The target is the Clp R domain of a probable ATP-dependent Clp protease ATP-binding subunit from Chlamydia pneumoniae, and the binder is a 92-residue minibinder.

Target sequence: FEKFTNRAKQVIKLAKKEAQRLNHNYLGTEHILLGLLKLGQGVAVNVLRNLGIDFDTARQEVERLIGYGPEIQVYGDPALTGRVKKSFESANEEASLLEHNYVGTEHLLLGILHQSDSVALQVLENLHIDPREVRKEILKELET

Starting design: GAEDFMAWLDRMFAALAPLPSTALYQEVNRQYQEALEAANFSEDELKRVQKHFQKLVAEADGGGYDEEDQAEFRRILARDDSDDDSDSESRQ

Structure prediction before any mutation:
Amino acid sequence: FEKFTNRAKQVIKLAKKEAQRLNHNYLGTEHILLGLLKLGQGVAVNVLRNLGIDFDTARQEVERLIGYGPEIQVYGDPALTGRVKKSFESANEEASLLEHNYVGTEHLLLGILHQSDSVALQVLENLHIDPREVRKEILKELET
Amino acid sequence: GAEDFMAWLDRMFAALAPLPSTALYQEVNRQYQEALEAANFSEDELKRVQKHFQKLVAEADGGGYDEEDQAEFRRILARDDSDDDSDSESRQ
């Protein structure tokens, strides 16, 4: 987490709020995706918007696929899932491969894209967004 | 009671663990919501059950629930809120 940019940390805070809004006491890849879109700044959201996805559409699809948790008082903060931990590890690896000494929103999204059976990728696929195209557009944006 | 419910949670997650994430969450949320709303737990029971559920779901999706990792995650999220707000306002 020390290499995370302020924008990447803000994405994670927004993802926590989305998990809480859904009555989920866990943090999944779908919540990180919603956080990326809700932040509205950075390479990742620019790419996602250019490919035709916005926060409201992604939010509705997450709600349709997974639903809300119980309408009962939820205690404590959402817990980090192992899959999100793996996506953060992949984000660090992607930053290293790009010779970046930071982890930004683009690396968070690249890390999520490595989680092929995740809810986030299912959301993208259901919205007709090809994860390979997302990766290609991120790398293109970083070269300019 | 809460102990029997948590034992049931253990069995449910063991049965569902092979599923891909989307199918796992769909079935977990359906079964957990139905059972929890029917159970009528006290506040203390509910806190224990929810903490146990949280551990199980975090392990089931990608493995490895580690309390030290969770504590580090919480510290990172909490620390930035208090410091950043104070510095930003003083520059105005």

All structures are modelled, and every binding outcome is a prediction drawn from them rather than a measurement.

Binder helices 2 and 3 follow the target loops around Asn25, Tyr26 and Pro70 to Tyr75. In the next binder loop, Asp61 forms a salt bridge with target Arg83. Helix 4 covers a hydrophobic target patch of Phe1, Ile12, Leu27 and Leu80, bordered by lysines. Each variant is built on and compared with the reference, the best design so far, which is initially the starting design.

## Variant 1: F73L

F73L shortens a helix 4 residue that rests on target Phe1, Ile12, Leu27 and Leu80. Predicted affinity falls. Of these, leucine reaches only Leu80, suggesting that it takes an aromatic ring to span the patch.

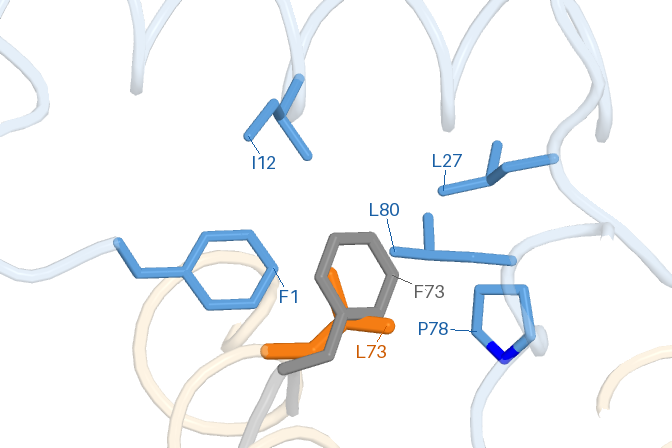
F73L near target Phe1, Ile12, Leu27 and Leu80, with the old side chain gray, the new one orange and target residues blue. Dashes in these pictures mark polar contacts in a single prediction; the text counts only contacts that most of the models share.

## Variant 2: E37I, G62Y

E37I changes a residue lying against target Ile72, and G62Y a loop glycine whose backbone hydrogen-bonds to target Lys86. The variant underperforms in silico. Ile37 keeps its contact, while Tyr62 trades the bond for packing on target Arg83. The loop may need glycine's flexibility, though neither mutation is tested alone.

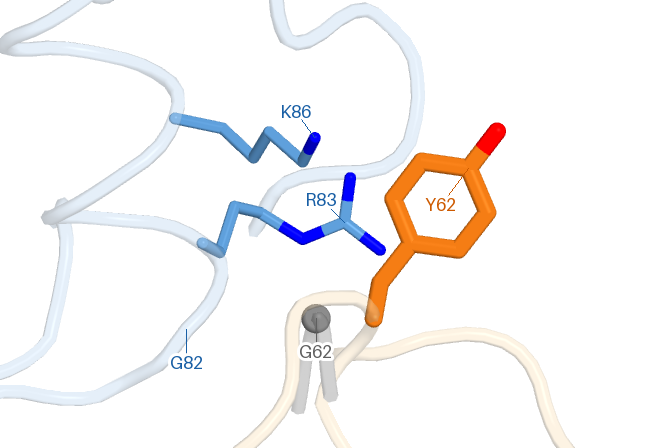
G62Y beside target Gly82, Arg83 and Lys86.

## Variant 3: T22I

In helix 2, T22I replaces a threonine touching target Gln122. This variant is predicted to bind slightly more tightly and becomes the reference. Isoleucine also reaches target Val119, which probably suits a nonpolar neighbour better than one bearing a hydroxyl.

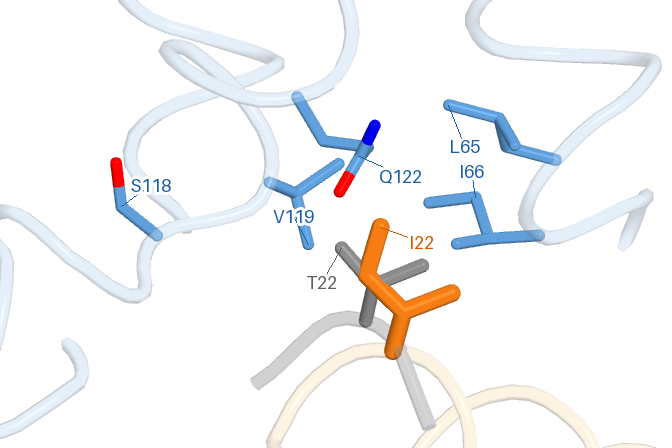
T22I among target Leu65, Ile66, Val119 and Gln122.

## Variant 4: S21Q, D61N

S21Q lengthens a serine hydrogen-bonded to the target Asp117 backbone, and D61N neutralizes the partner of target Arg83. Predicted affinity is essentially unchanged, and the reference stays. Both new residues hydrogen-bond to Arg83, and Asn61 retains the backbone bonds to target Gly82 and Arg83. Together these may compensate for the lost salt bridge.

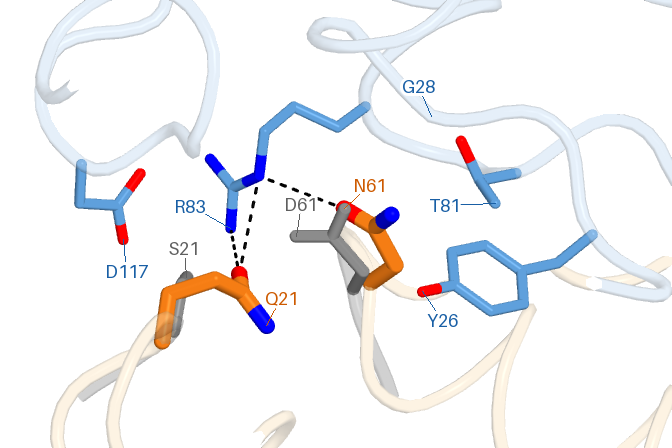
D61N and S21Q near target Thr81, Arg83 and Asp117.

## Variant 5: I22M, Q50Y, D61T

I22M alters the contact with target Val119 and Gln122, Q50Y a glutamine bonded to the backbone of target Gln73 and Tyr75, and D61T the partner of target Arg83. The result is a poorer predicted binder. The pose shifts, and Met22 moves toward target Leu65 and Ile66. Tyr50 packs without hydrogen bonds, and Thr61 loses the salt bridge and the bond to target Gly82. Lost polar anchoring is a plausible shared cause.

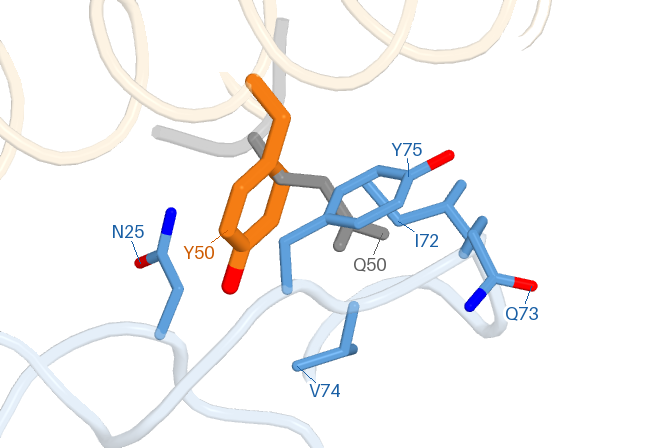
Q50Y with target Asn25 and Ile72 to Tyr75.

## Variant 6: Q33G, Q70Y, S90M

Q33G removes a side chain resting on target Pro70, Q70Y replaces one bonded to the target Leu80 backbone, and S90M changes one grazing target Tyr102. The combination is expected to reduce affinity. In a shifted pose, Gly33 scarcely reaches Pro70, Tyr70 bonds to the target Asp77 backbone instead, and the Met90 backbone bonds to target Gln41. Losing the Leu80 bond or putting glycine in a helix could each contribute.

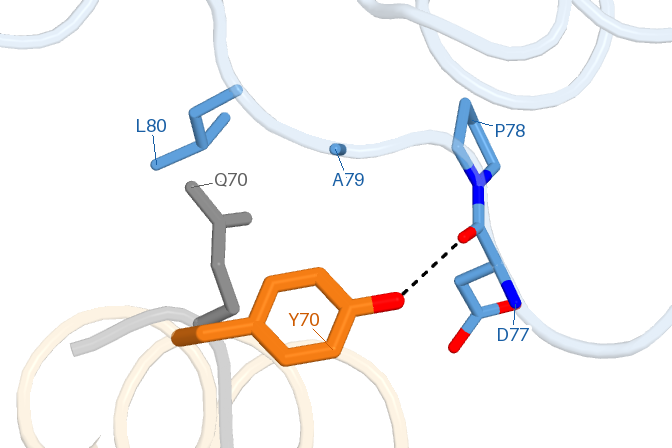
Q70Y alongside target Asp77 to Leu80.

## Variant 7: Q33A

Q33A trims the same glutamine over target Pro70. The variant performs much like the reference in silico and is not retained. Alanine still meets the proline, so the longer side chain appears dispensable.

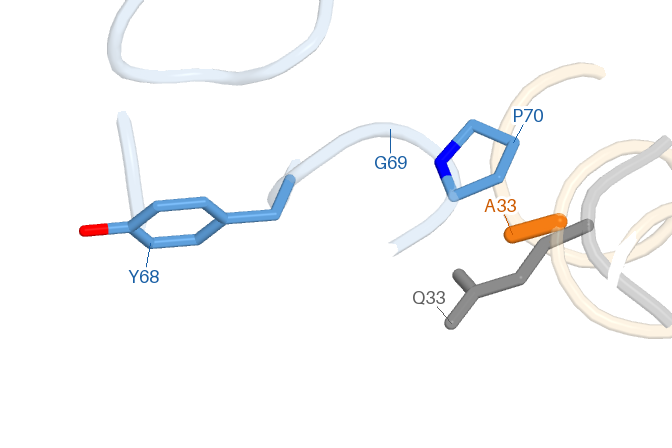
Q33A facing target Tyr68, Gly69 and Pro70.

## Variant 8: Y25M, Q33A

Y25M replaces a tyrosine contacting target Tyr26 and Val119, alongside Q33A over target Pro70. Predicted affinity rises, and both mutations enter the reference. Met25 keeps the Tyr26 contact, binder Asn29 now packs there too, and Ala33 adds target Gly69. Because Q33A alone is neutral, Y25M is the likelier cause, perhaps because flexible methionine fits more easily beside the target ring.

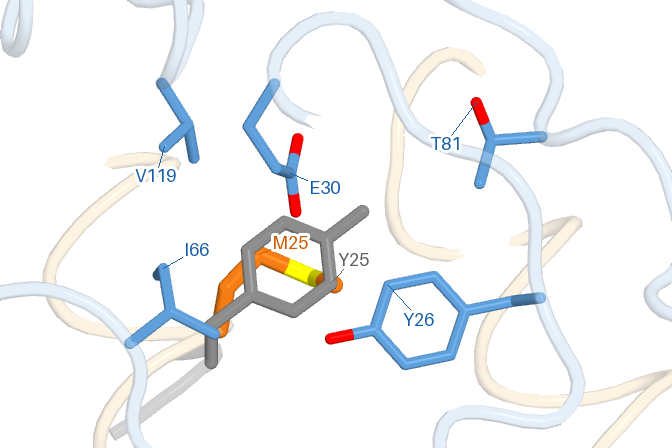
Y25M among target Tyr26, Ile66 and Val119.

## Variant 9: R91E

R91E reverses a charge near the binder's C terminus, where there is no lasting target contact. Predicted affinity falls slightly. Glutamate has no stable partner either. Salt bridging between binder Asp80 and target Lys9 is lost, but nothing at the mutated site explains the result.

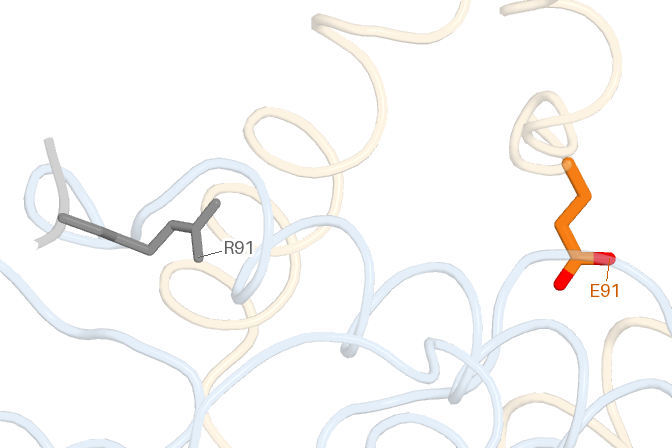
R91E, with the old binder overlaid on the new pose and no target residue close enough to draw.

## Variant 10: E37W, D61E, D83T

E37W replaces a glutamate bonded to the target Glu71 backbone, D61E lengthens the partner of target Arg83, and D83T alters a residue just brushing target Asn6. The variant is predicted to bind more weakly. Trp37 loses that bond and touches only target Ile72, Glu61 keeps the salt bridge, and the Thr83 backbone bonds to Asn6. The lost bond may matter, but the effects cannot be separated.

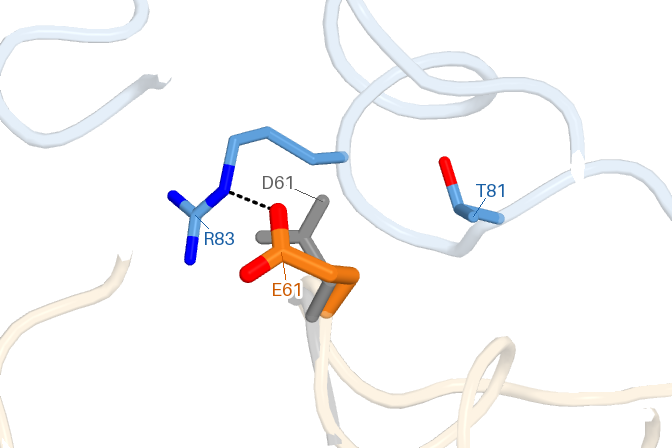
D61E next to target Thr81 and Arg83.

## Variant 11: N29L, Q70Y, D81Y

N29L, Q70Y and D81Y replace polar partners of target Tyr26, the Leu80 backbone and Lys13, respectively. Predicted affinity falls sharply. The binder can no longer be placed reliably, so new contacts cannot be assigned. Removing polar links from two helices at once may be more than the interface tolerates.

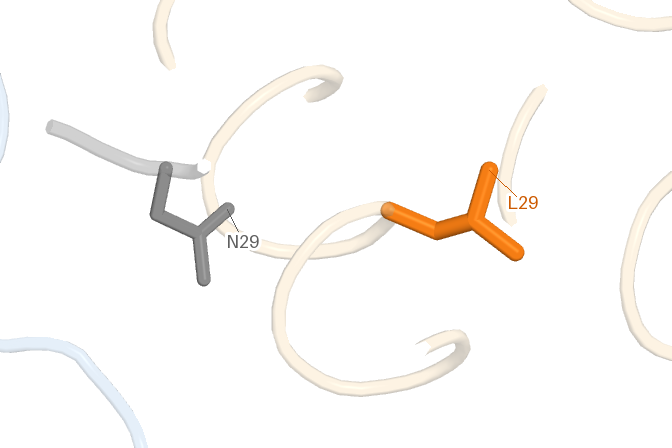
N29L, with the old binder superimposed on the new pose and no target residue within drawing range.

## Variant 12: S21N, F73Y

S21N changes a serine bonded to target Arg83, and F73Y adds a hydroxyl to the ring on target Phe1, Ile12, Leu80 and Phe88. Predicted binding holds level, and neither is kept. Asn21 bonds to the backbone of target Asp117, and Tyr73 to that of target Pro78. The retained ring probably preserves the important packing.

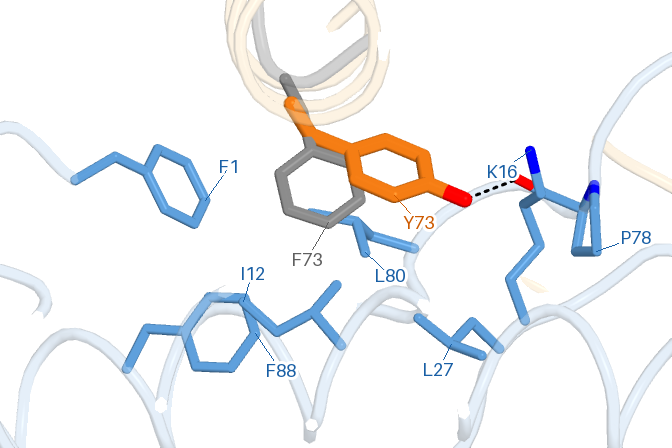
F73Y among target Phe1, Ile12, Pro78, Leu80 and Phe88.

## Variant 13: A58Y

A58Y enlarges a helix 3 alanine whose backbone bonds to that of target Gly82. This is a far poorer predicted binder. Tyrosine lies against target Leu80, Thr81 and Gly82, but binder Asp61 stops packing on target Arg83, and binder Gly64 loses its bond to target Lys85. Bulk where the backbones meet likely disturbs the adjoining loop, despite the added contacts.

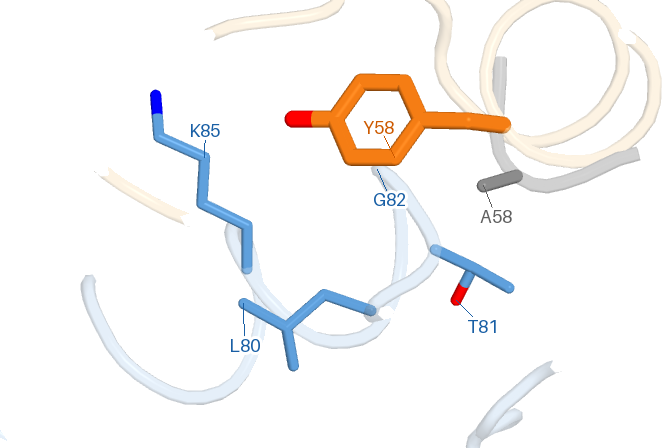
A58Y near target Leu80, Thr81, Gly82 and Lys85.

## Variant 14: F73Y

F73Y now appears alone, on the patch around target Phe1, Ile12 and Leu80. Predicted affinity hardly moves, so phenylalanine stays. Tyrosine again covers the patch and bonds to the target Pro78 backbone. That bond may merely repay the cost of taking the hydroxyl out of water.

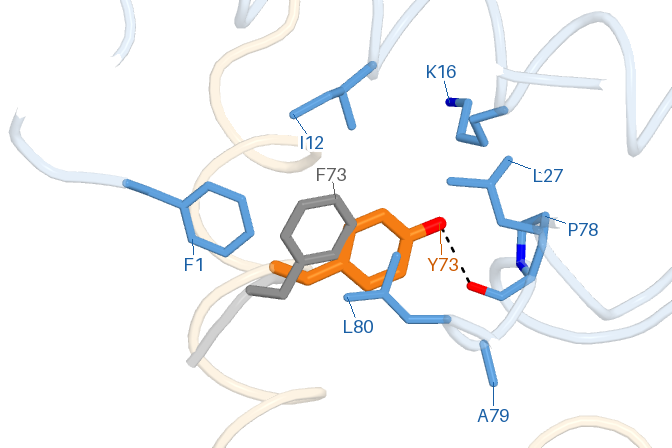
F73Y with target Phe1, Ile12, Leu27 and Pro78 to Leu80.

## Variant 15: Q26G, I76F, D80I

Q26G removes a glutamine bonded to the target Leu65 backbone. In helix 4, I76F enlarges a residue on target Phe1, and D80I replaces the salt-bridge partner of target Lys9. The variant slightly outperforms the reference in silico and replaces it. Phe76 spans target Phe1, Phe4, Lys9 and Ile12, Ile80 lies along target Lys9 and Lys13, and Gly26 makes little contact. Broader nonpolar packing may outweigh the lost polar bonds, though no single mutation can be credited.

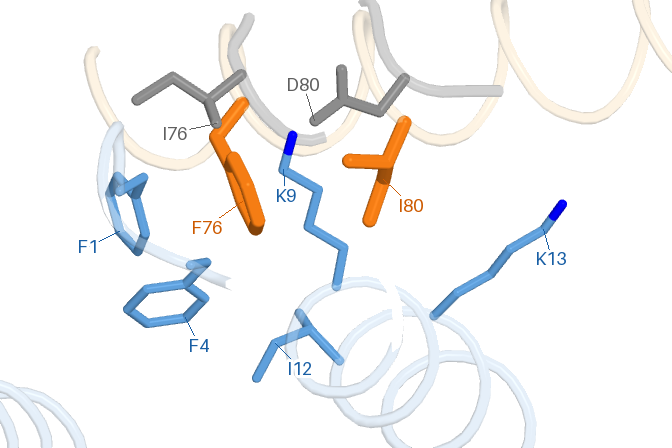
I76F and D80I against target Phe1, Phe4, Lys9, Ile12 and Lys13.

## Variant 16: G26R, Q54I

G26R adds a side chain where glycine skims target Leu65 and Ile66, and Q54I replaces a glutamine bonded to the backbone of target Asn25 and Asp77. Expected affinity is similar, and the reference stands. Arg26 packs against both its neighbours, while Ile54 keeps its packing without the bonds. A gain and a loss may cancel, or both may be minor.

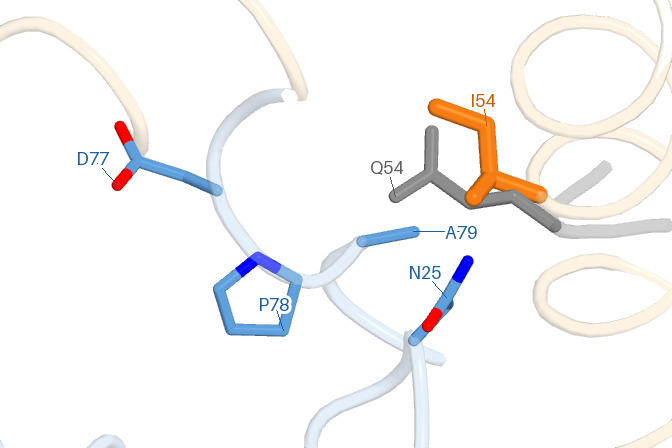
Q54I near target Asn25, Asp77 and Ala79.

## Variant 17: Q70F

Q70F replaces the glutamine that touches target Ala79 and Leu80 and bonds to the Leu80 backbone. The mutation is expected to reduce affinity. Phenylalanine rests on target Asp77 to Ala79 but cannot make that bond. Together with both Q70Y variants, this suggests that the site favors an amide over a ring.

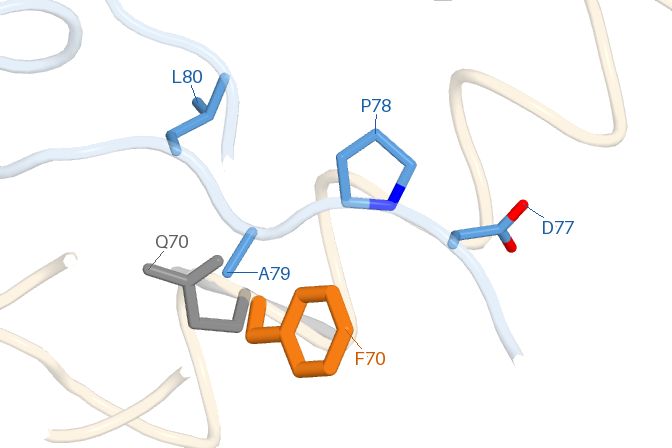
Q70F beside target Asp77 to Leu80.

## Variant 18: M25A, F73Y, L77V

M25A shortens the residue on target Tyr26, F73Y modifies the ring on the hydrophobic patch, and L77V trims a leucine touching target Lys16, Asp77 and Pro78. The variant is predicted to bind much more weakly. Ala25 trades Tyr26 for target Ile66, Tyr73 loses target Ile12, and Val77 retains only Lys16. Since F73Y alone is neutral in an earlier reference, the two shortened side chains are the likelier cause.

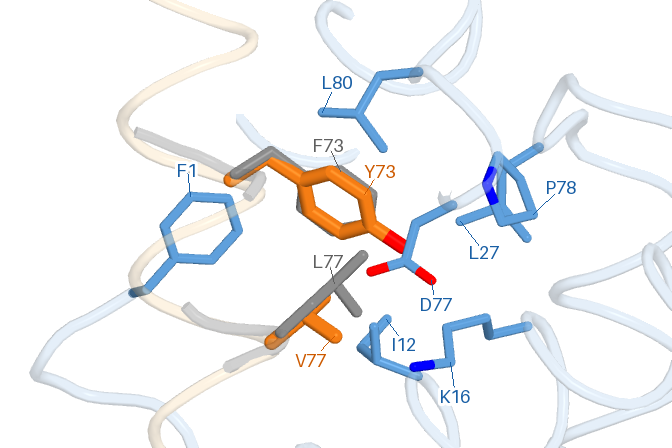
F73Y and L77V among target Phe1, Ile12, Lys16, Pro78 and Leu80.

## Variant 19: D81E

D81E extends an aspartate that now pairs with target Lys16. Predicted affinity stays about the same, and the mutation is not carried forward. Glutamate keeps the salt bridge and adds packing, but approaches target Asp77, whose like charge may offset any gain.

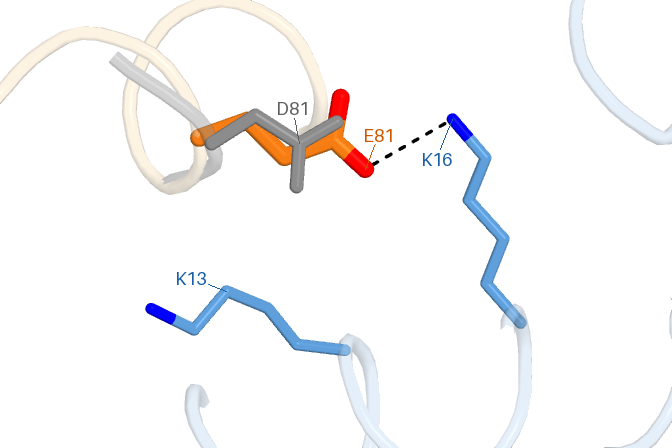
D81E near target Lys13 and Lys16.

## The resulting design

Variant 15 is the best overall. It carries T22I, Y25M, Q26G, Q33A, I76F and D80I, has a confidently modelled interface, and is predicted to bind far more tightly than the starting design.

Final sequence: GAEDFMAWLDRMFAALAPLPSIALMGEVNRQYAEALEAANFSEDELKRVQKHFQKLVAEADGGGYDEEDQAEFRRFLARIDSDDDSDSESRQ

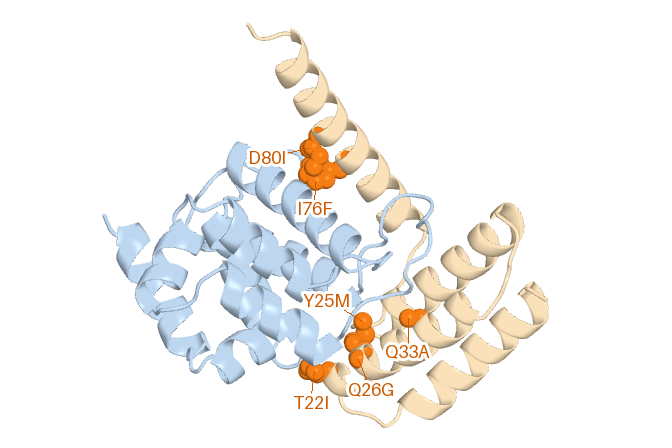
The final complex, with the target pale blue, the binder pale orange and side chains that differ from the start as orange spheres.

## What the predictions favor

On helix 4, the predictions favor broad nonpolar cover of the patch around target Phe1 and Ile12. Binder position 73 needs an aromatic ring, either phenylalanine or tyrosine. Phe76, Leu77 and Ile80 extend the cover, although their support comes from combined mutations. Either acidic residue at binder position 81 can pair with target Lys16.

On helix 2, they favor isoleucine at 22 beside target Val119 and methionine at 25 against target Tyr26, while alanine suffices at 33. Between these nonpolar regions, they favor a small residue at binder position 58 and glutamine at 70, both bonded to target backbone. Less directly, they support keeping binder Asn29, Glu37, Gln50 and Gly62, with aspartate or asparagine at 61.

The changes to avoid are bulk at binder position 58, aromatic rings at 70, loss of the ring at 73, shortening 25 and 77 together, and replacing several polar anchors at once with large hydrophobic side chains.